Side-chain replacements in a minibinder against GrpE

The starting design is a 63-residue minibinder that lays two helices against a largely helical surface of the GrpE protein from a Chloroflexota bacterium.

Target sequence: MENPDPMETVLEGEPTPPSPSLDSQPAPSAPSEAAAPDPVAELKAQIEAASAKAAEYLDGWQRARADFANYKKRIERENADLSQTVAATVLTRILPALDDFDLAMKTAPADGDGAKWAEGIALVHRKLKAILENEGIQRINADGQPFDPNFHEAVVHEETDSHPEGHVIEVLRQGYKLGDRVIRPALVKVAK

Starting design: MSKKKKIKKKHYKIALKIAKKFADLILDFIENGELSPAQKKFLKKIRKKFLDIVIDFEEKLKQ

Structure prediction before any mutation:
């Protein structure tokens, strides 16, 4: 290993920084003979320059890391938004058939052959709901709840004594969610 | 395959699985359940809607 160019020769004897003796040196040295550069001062300047450059690179690296972290967060948010939009679009194709079940159950006569008809259909409906739940799809609980624009869409407002103001009176069309993602909000009548 | 296309394909697979399970469950009730003709007629109508969805989504998954 060769010593770096200026060897220990410049490092002979630790430079003692002059105390700032407050006294100026006698002014007239013959500086016309250009004083040889002070090797210790030159090394200190080089160390300071290298340290400043290292700090500059560290700052740049930290900024780049922060920029990448921010980029990564943005991409993750955009992917989640895309996934929610696609899920709503695709899974909404299933929902009209479920709405037909809900309507049939709601409009079936309450007695006689209508009640037997509804009872048999309700069994099928419950098993279909179980399949949805196994896939992570849940009906939005809206009946009797306070209106929540994240989960409900109010299409009718009605004055009533039966429910507090701002509460859902009736679910007009069931809403569905996949985990935390709303596939379709519940259409509701809200008390005003 | 683009990321948007992969996400779309994943959701088509989920929806297809559900529609097939619905169609199969409904068929079991039609064939093996004690149902009136009116109940069978309703369930056949509903099952057809799920079968149409199955066909459509299988085509989209091939693309």
């Amino acid at each position: 290993m060769e010593n770096p160019d200026p060897m220990e020769t410049v490092l002979e004897g630790e430079p003692t920084p002059p105390s700032p003796s407050l006294d100026s040196q006698p002014a007239p040295s013959a500086p016309s003979e250009a004083a040889a550069p002070d090797p210790v001062a030159e090394l200190k300047a080089q160390i300071e320059a290298a340290s400043a450059k290292a700090a500059e690179y560290l700052d740049g690296w930290q900024r780049a890391r922060a920029d990448f972290a921010n980029y990564k967060k943005r991409i993750e948010r955009e992917n989640a938004d895309l996934s929610q939009t696609v899920a709503a679009t695709v899974l909404t194709r299933i929902l009209p058939a479920l709405d037909d079940f809900d309507l049939a159950m709601k409009t079936a006569p309450a007695d006689g052959d209508g009640a037997k008809w509804a009872e048999g259909i309700a069994l099928v409906h419950r098993k279909l709901k179980a399949i949805l739940e196994n896939e992570g799809i849940q009906r939005i609980n809206a009946d009797g709840q306070p209106f929540d624009p994240n989960f409900h869409e109010a299409v009718v407002h009605e004055e009533t004594d039966s429910h507090p103001e701002g509460h859902v009176i009736e679910v007009l069309r069931q809403g569905y969610k996949l985990g935390d993602r709303v596939i379709r909000p519940a259409l509701v009548k809200v008390a005003k | 395959m683009s990321k948007k296309k992969k996400i779309k394909k994943k959701h088509y697979k989920i929806a297809l699985k559900i529609a097939k399970k619905f169609a199969d469950l409904i068929l079991d009730f039609i064939e093996n359940g004690e149902l009136s003709p009116a109940q069978k007629k309703f369930l056949k109508k509903i099952r057809k809607k799920f079968l149409d969805i199955v066909i459509d989504f299988e085509e989209k998954l091939k693309q």

The binder's first helix runs along target L82, V86, V90 and I94 and across the stretch from L123 to E135. Its second helix covers target A97, F101, W117 and I121. The interface is mainly hydrophobic, with salt bridges to target R93, D100 and E135. All structures here are modelled, and every verdict on binding comes from a prediction rather than a measurement. Each trial makes one or more replacements in the parent, the best binder up to that point.

1. I14L replaces a first-helix isoleucine that only grazes target L91. The prediction is a probable improvement in binding. Leucine rests against target L91, E135 and L178, and moving the branch point away from the backbone presumably lets the same volume fit this patch better. I14L is carried forward.

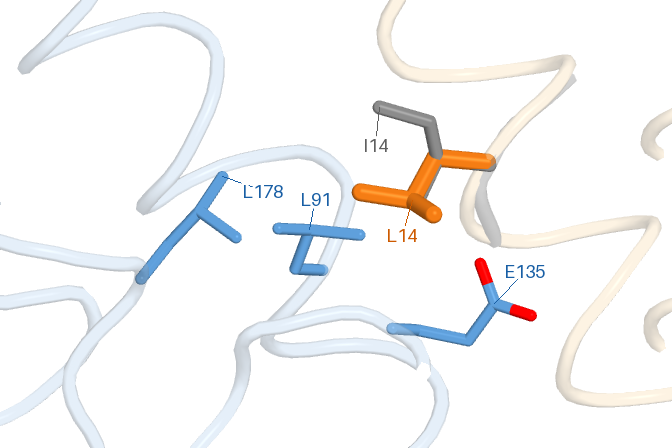
I14L beside target L91, E135 and L178, with the old side chain gray, the new one orange and target residues blue. Only one of the repeated predictions is pictured each time, with dashes for its possible hydrogen bonds; the text follows the consensus of the predictions, so the two can differ.

2. Q39E alters a second-helix glutamine that hydrogen-bonds to the backbone of target W117 and lies against W117 and I121. It produces much weaker predicted binding. Glutamate keeps the nonpolar contacts but loses the hydrogen bond. The likely cost is a negative charge held against hydrophobic side chains with no partner to offset it.

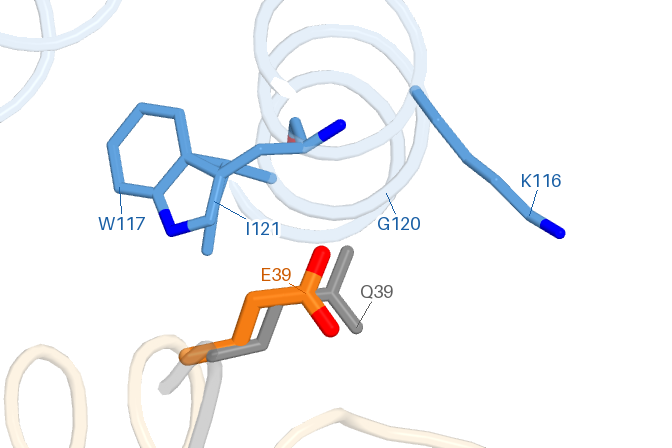
Q39E with target K116, W117, G120 and I121.

3. F42Y adds a hydroxyl to a second-helix ring seated among target F101, A104, W117 and I121. In the model, the variant underperforms the parent by a wide margin. Tyrosine retains F101 and W117 but loses A104 and I121, which suggests that the pocket cannot accommodate a polar tip without displacing the ring.

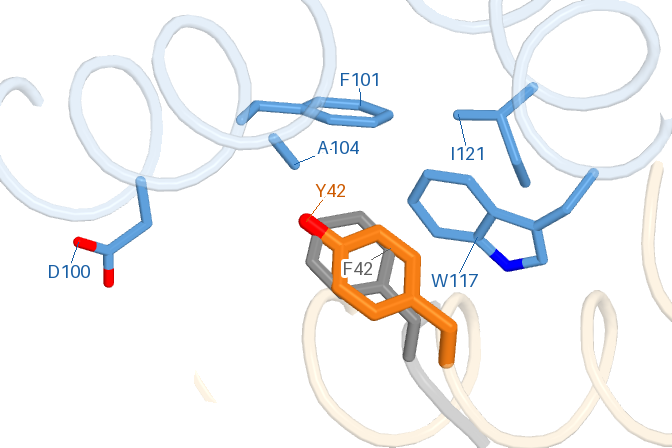
F42Y with target F101, A104, W117 and I121.

4. K17Y replaces a first-helix lysine that forms a salt bridge with target E135. It is classified as strongly reducing predicted affinity. Tyrosine still touches E135, but the bridge is gone, as is the neighbouring one from binder K21. A bulky ring may disturb the whole polar arrangement around this glutamate.

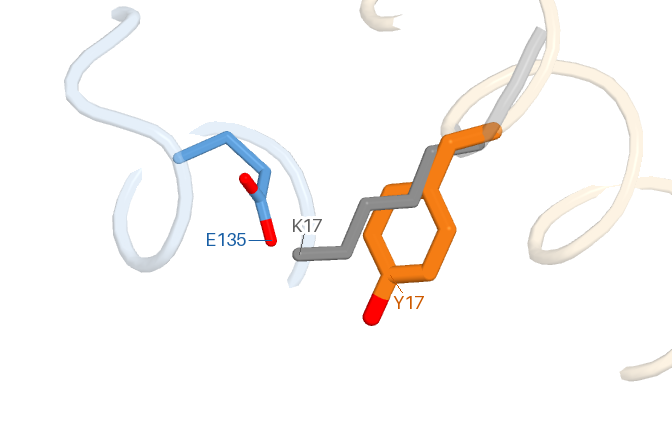
K17Y with target E135.

5. Q39N shortens the glutamine that hydrogen-bonds to the backbone of target W117. As a result, predicted affinity is neither gained nor lost, and the parent stays. Asparagine gives up that bond and settles against target G120 and I121. The bond therefore seems dispensable, which points to charge as the problem with Q39E.

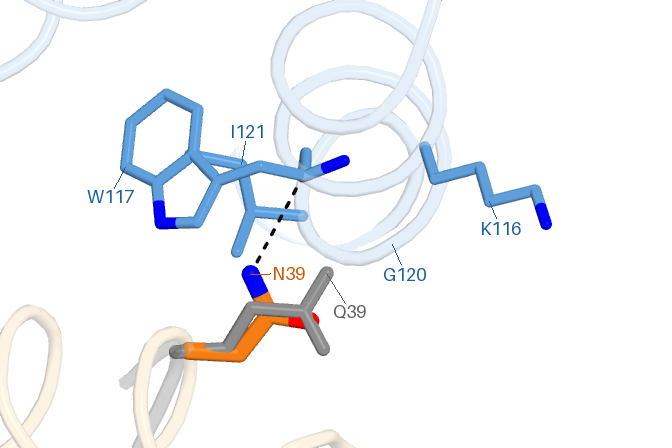
Q39N with target K116, W117, G120 and I121.

6. H11Y replaces a first-helix histidine lying along target V86, A87 and V90. The model indicates a probable improvement. Tyrosine keeps these contacts and adds a hydrogen bond to target R181. Its greater length plausibly lets it cover the hydrophobic helix face while reaching a polar partner on a nearby strand. H11Y joins the parent.

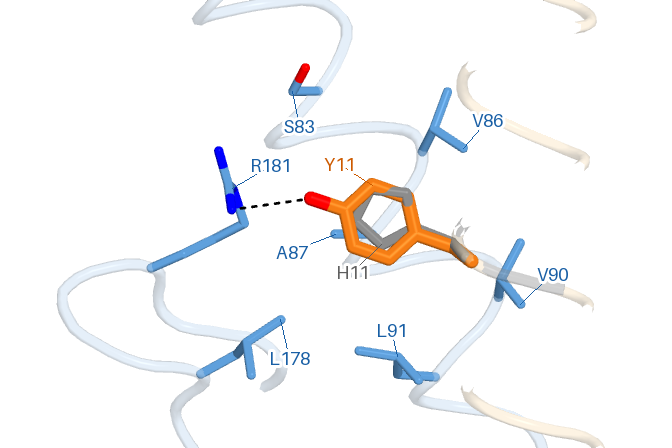
H11Y with target V86, A87, V90 and R181.

7. Y12V/F22M/I53V/D56E changes both helices. In the parent, Y12 touches target V90, F22 sits among L98, L128, I131 and L132, I53 meets I94, and D56 pairs with R93. Together the replacements produce tighter predicted binding, and all four are carried forward. Every new residue keeps its predecessor's partners, so the contacts do not explain the gain. Flexible methionine might fit its pocket more easily, but no single replacement can be credited.

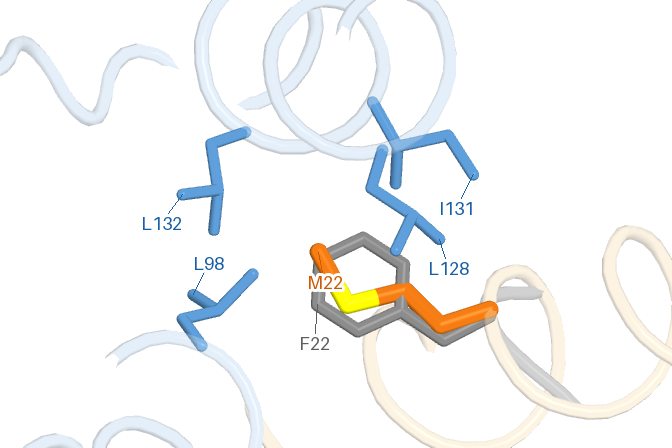
F22M with target L98, L128, I131 and L132.

8. V53L enlarges the second-helix valine that touches target I94. The variant's predicted binding parallels that of the parent, and it is not kept. Leucine contacts target R93 instead, while binder F57 moves from target V90 to I94. The interface appears to exchange contacts of similar value.

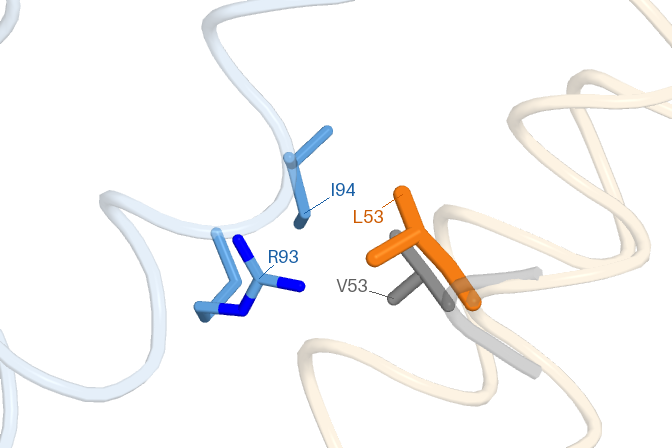
V53L with target R93 and I94.

9. K3R/I18F/A38E/L43Q replaces K3, which touches target N79; I18, against I94 and E135; A38, at the fringe of W117; and L43, against F101 and V124. The set is classified as strongly reducing predicted affinity. R3 hydrogen-bonds to N79 and F18 reaches target L98, L128 and L132, but E38 and Q43 find no lasting partners. The binder shifts, and Y11 loses its bond to target R181. Crowding at position 18 and lost hydrophobic contact at 43 are both plausible causes.

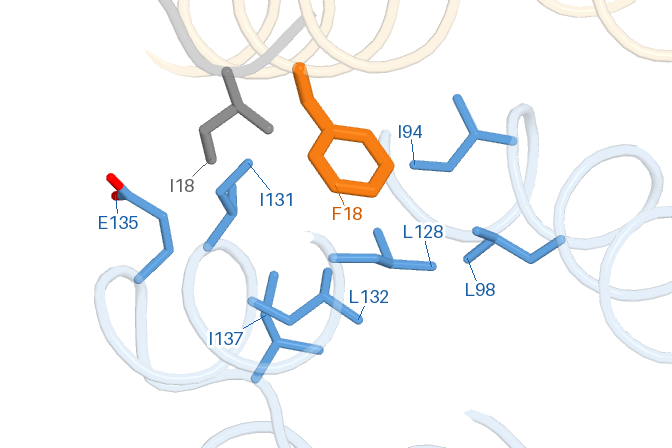
I18F with target I94, L98, L128, L132 and E135.

10. K17Q removes the charge from the lysine paired with target E135. Affinity is expected neither to rise nor to fall, so the lysine remains. Glutamine hydrogen-bonds to E135 in place of the salt bridge. Loss of charge alone is thus an unlikely explanation for K17Y.

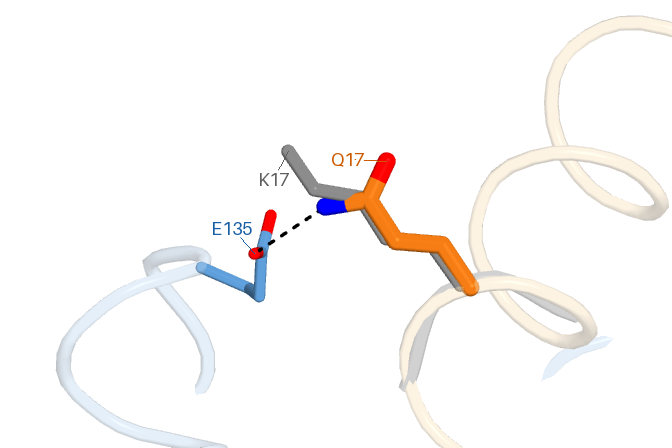
K17Q with target E135.

11. A15Y/I26L/F42M/L43V alters A15, which skims target V90, L91 and I94; I26, against L128; F42, in the pocket between F101 and W117; and L43, against F101 and V124. The prediction is a probable impairment. Y15 gains contacts from target A87 to I94, and L26 turns to F101. However, M42 and V43 both leave F101, M42 reaching toward A108 and P109 and V43 toward W117. Binder Y11 also loses its bond to target R181, and L14 loses L91. The new contacts apparently do not repay those displaced, though the responsible replacement is not isolated.

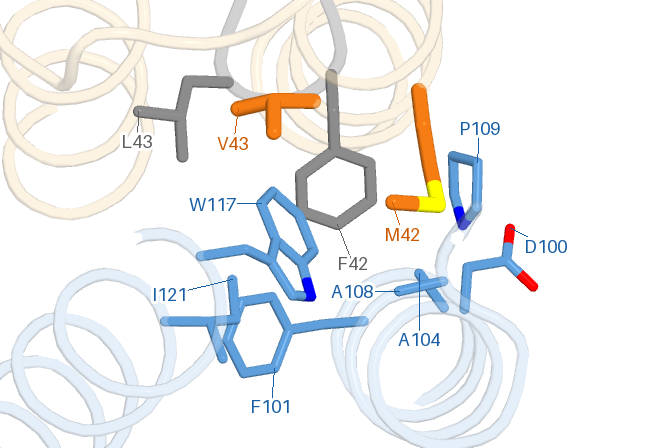
F42M/L43V with target F101, A104, A108, P109 and W117.

12. F29M replaces a first-helix ring lying across target L123, V124 and K127. It leaves predicted binding essentially unaltered and is not adopted. Methionine holds V124 and K127 but not L123, and binder M22 loses target L98. An aromatic ring seems unnecessary here when another sizeable hydrophobic side chain takes its place.

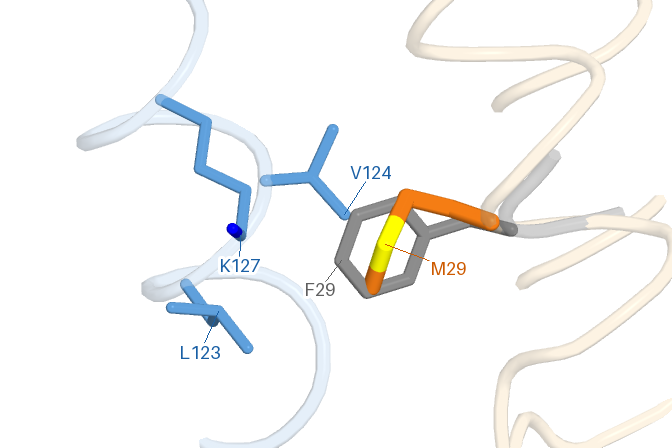
F29M with target L123, V124 and K127.

13. Y11W/I18L/M22V/F29R acts along the first helix. Y11 hydrogen-bonds to target R181, I18 touches I94 and E135, M22 fills the pocket of L98, L128, I131 and L132, and F29 covers L123, V124 and K127. The variant is predicted to underperform the parent greatly. W11 spreads more widely and bonds to target S83 instead of R181, and L18 adds I131 and L132. V22, though, loses L98 and L132, and R29 keeps only V124. An underfilled pocket and a positive charge near target K127 may each contribute.

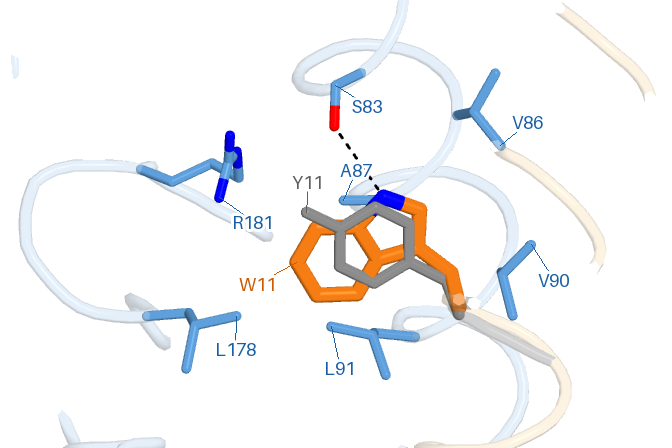
Y11W with target S83, V86, A87, V90, L91, L178 and R181.

14. K4A/K8V/L25V/E56D shrinks K4, against target L82 and V86; K8, against V86; L25, against K127, L128 and I131; and E56, paired with R93. The set is classified as neutral for predicted affinity and is not kept. A4 hardly reaches L82 and V25 loses L128, while V8 retains V86 and D56 retains the salt bridge. These positions seem to tolerate some trimming, although opposing effects could cancel.

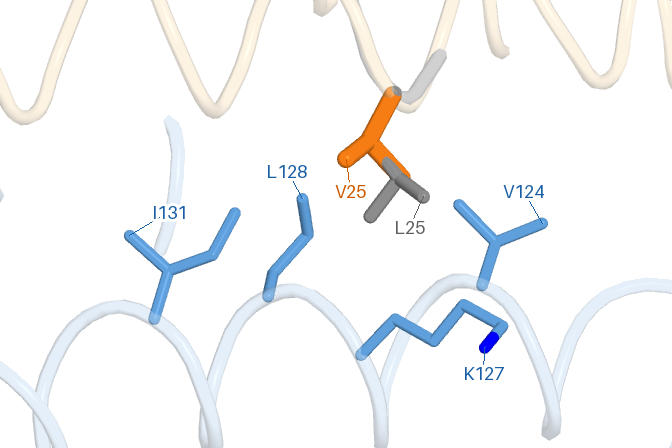
L25V with target V124, K127, L128 and I131.

15. K8G/F42R/F50M/E56R replaces K8, against target V86; F42, among F101, A104, W117 and I121; F50, against A97 and L98; and E56, paired with R93. As a result, much predicted affinity is lost. G8 makes only glancing contact, and M50 trades L98 for I94. R42 keeps A104 alone, and R56 brings a positive charge close to R93. Abandoning the aromatic pocket and turning attraction into repulsion are likely costs, and glycine may loosen the helix, but their shares cannot be separated.

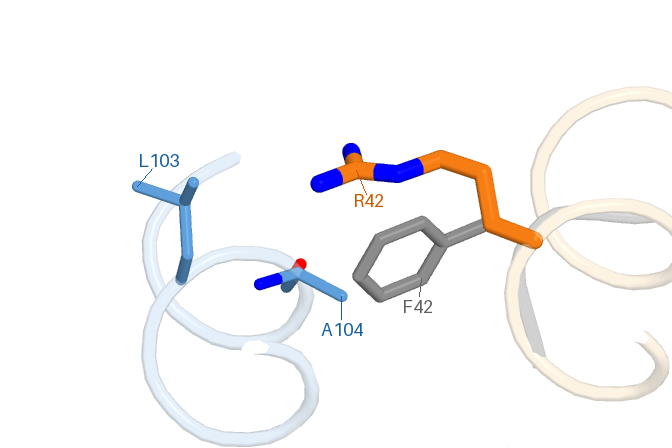
F42R with target L103 and A104, the old binder superimposed on the new pose.

16. I7V/L14M/K17L/K49E alters I7, against target L82 and V86; L14, against L91 and E135; K17, paired with E135; and K49, paired with D100. The model suggests probably no net change, and the parent stands. V7 and L17 lose most of their contact, and E49 sits near the like-charged D100, while M14 extends to target I137 and L178. Either methionine compensates or the two lost salt bridges contribute little.

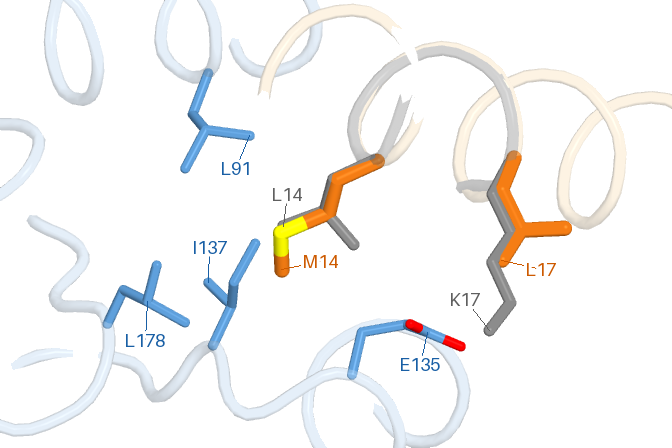
L14M/K17L with target L91, E135, I137 and L178.

17. K17R exchanges the lysine paired with target E135 for another basic residue. It produces essentially unaltered predicted binding and is not adopted. Arginine preserves the salt bridge. Together with the glutamine and leucine variants, this suggests that the position accepts various non-aromatic side chains.

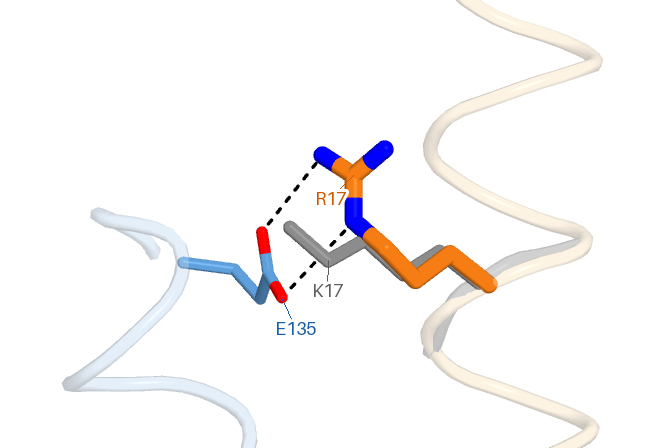
K17R with target E135.

The best design overall is the one formed in trial 7, H11Y/Y12V/I14L/F22M/I53V/D56E. It is predicted to bind far better than the starting design, and its interface is modelled with confidence.

Final design: MSKKKKIKKKYVKLALKIAKKMADLILDFIENGELSPAQKKFLKKIRKKFLDVVIEFEEKLKQ

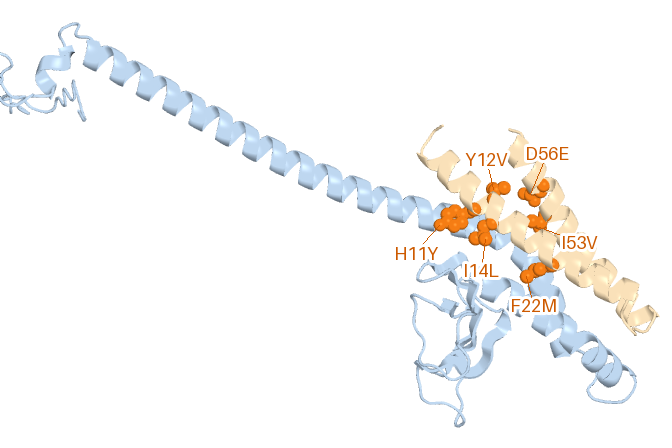
The final complex, with the target pale blue, the binder pale orange and side chains that differ from the start as orange spheres.

The predictions favor a binder that covers this target's hydrophobic surface with closely fitted side chains. The clearest individual preferences are tyrosine at binder position 11, reaching target R181; leucine at 14, against target L91; and phenylalanine at 42, between target F101 and W117. Evidence from combined replacements also favors methionine at 22, filling the pocket of target L98, L128, I131 and L132, and the retention of I18 and L43. Binder position 29 accepts phenylalanine or methionine, 53 valine or leucine, and 39 either neutral amide.

At the polar margins, the predictions favor an acidic residue at binder position 56, opposite target R93, and allow lysine, arginine or glutamine at 17, opposite target E135. They disfavor a hydroxyl on the ring at 42, a negative charge at 39 and tyrosine at 17. Less certainly, they disfavor shrinking 22, making 43 polar, placing arginine at 29, 42 or 56, and adding bulk at 15 or 18, where new contacts come with the loss of established ones.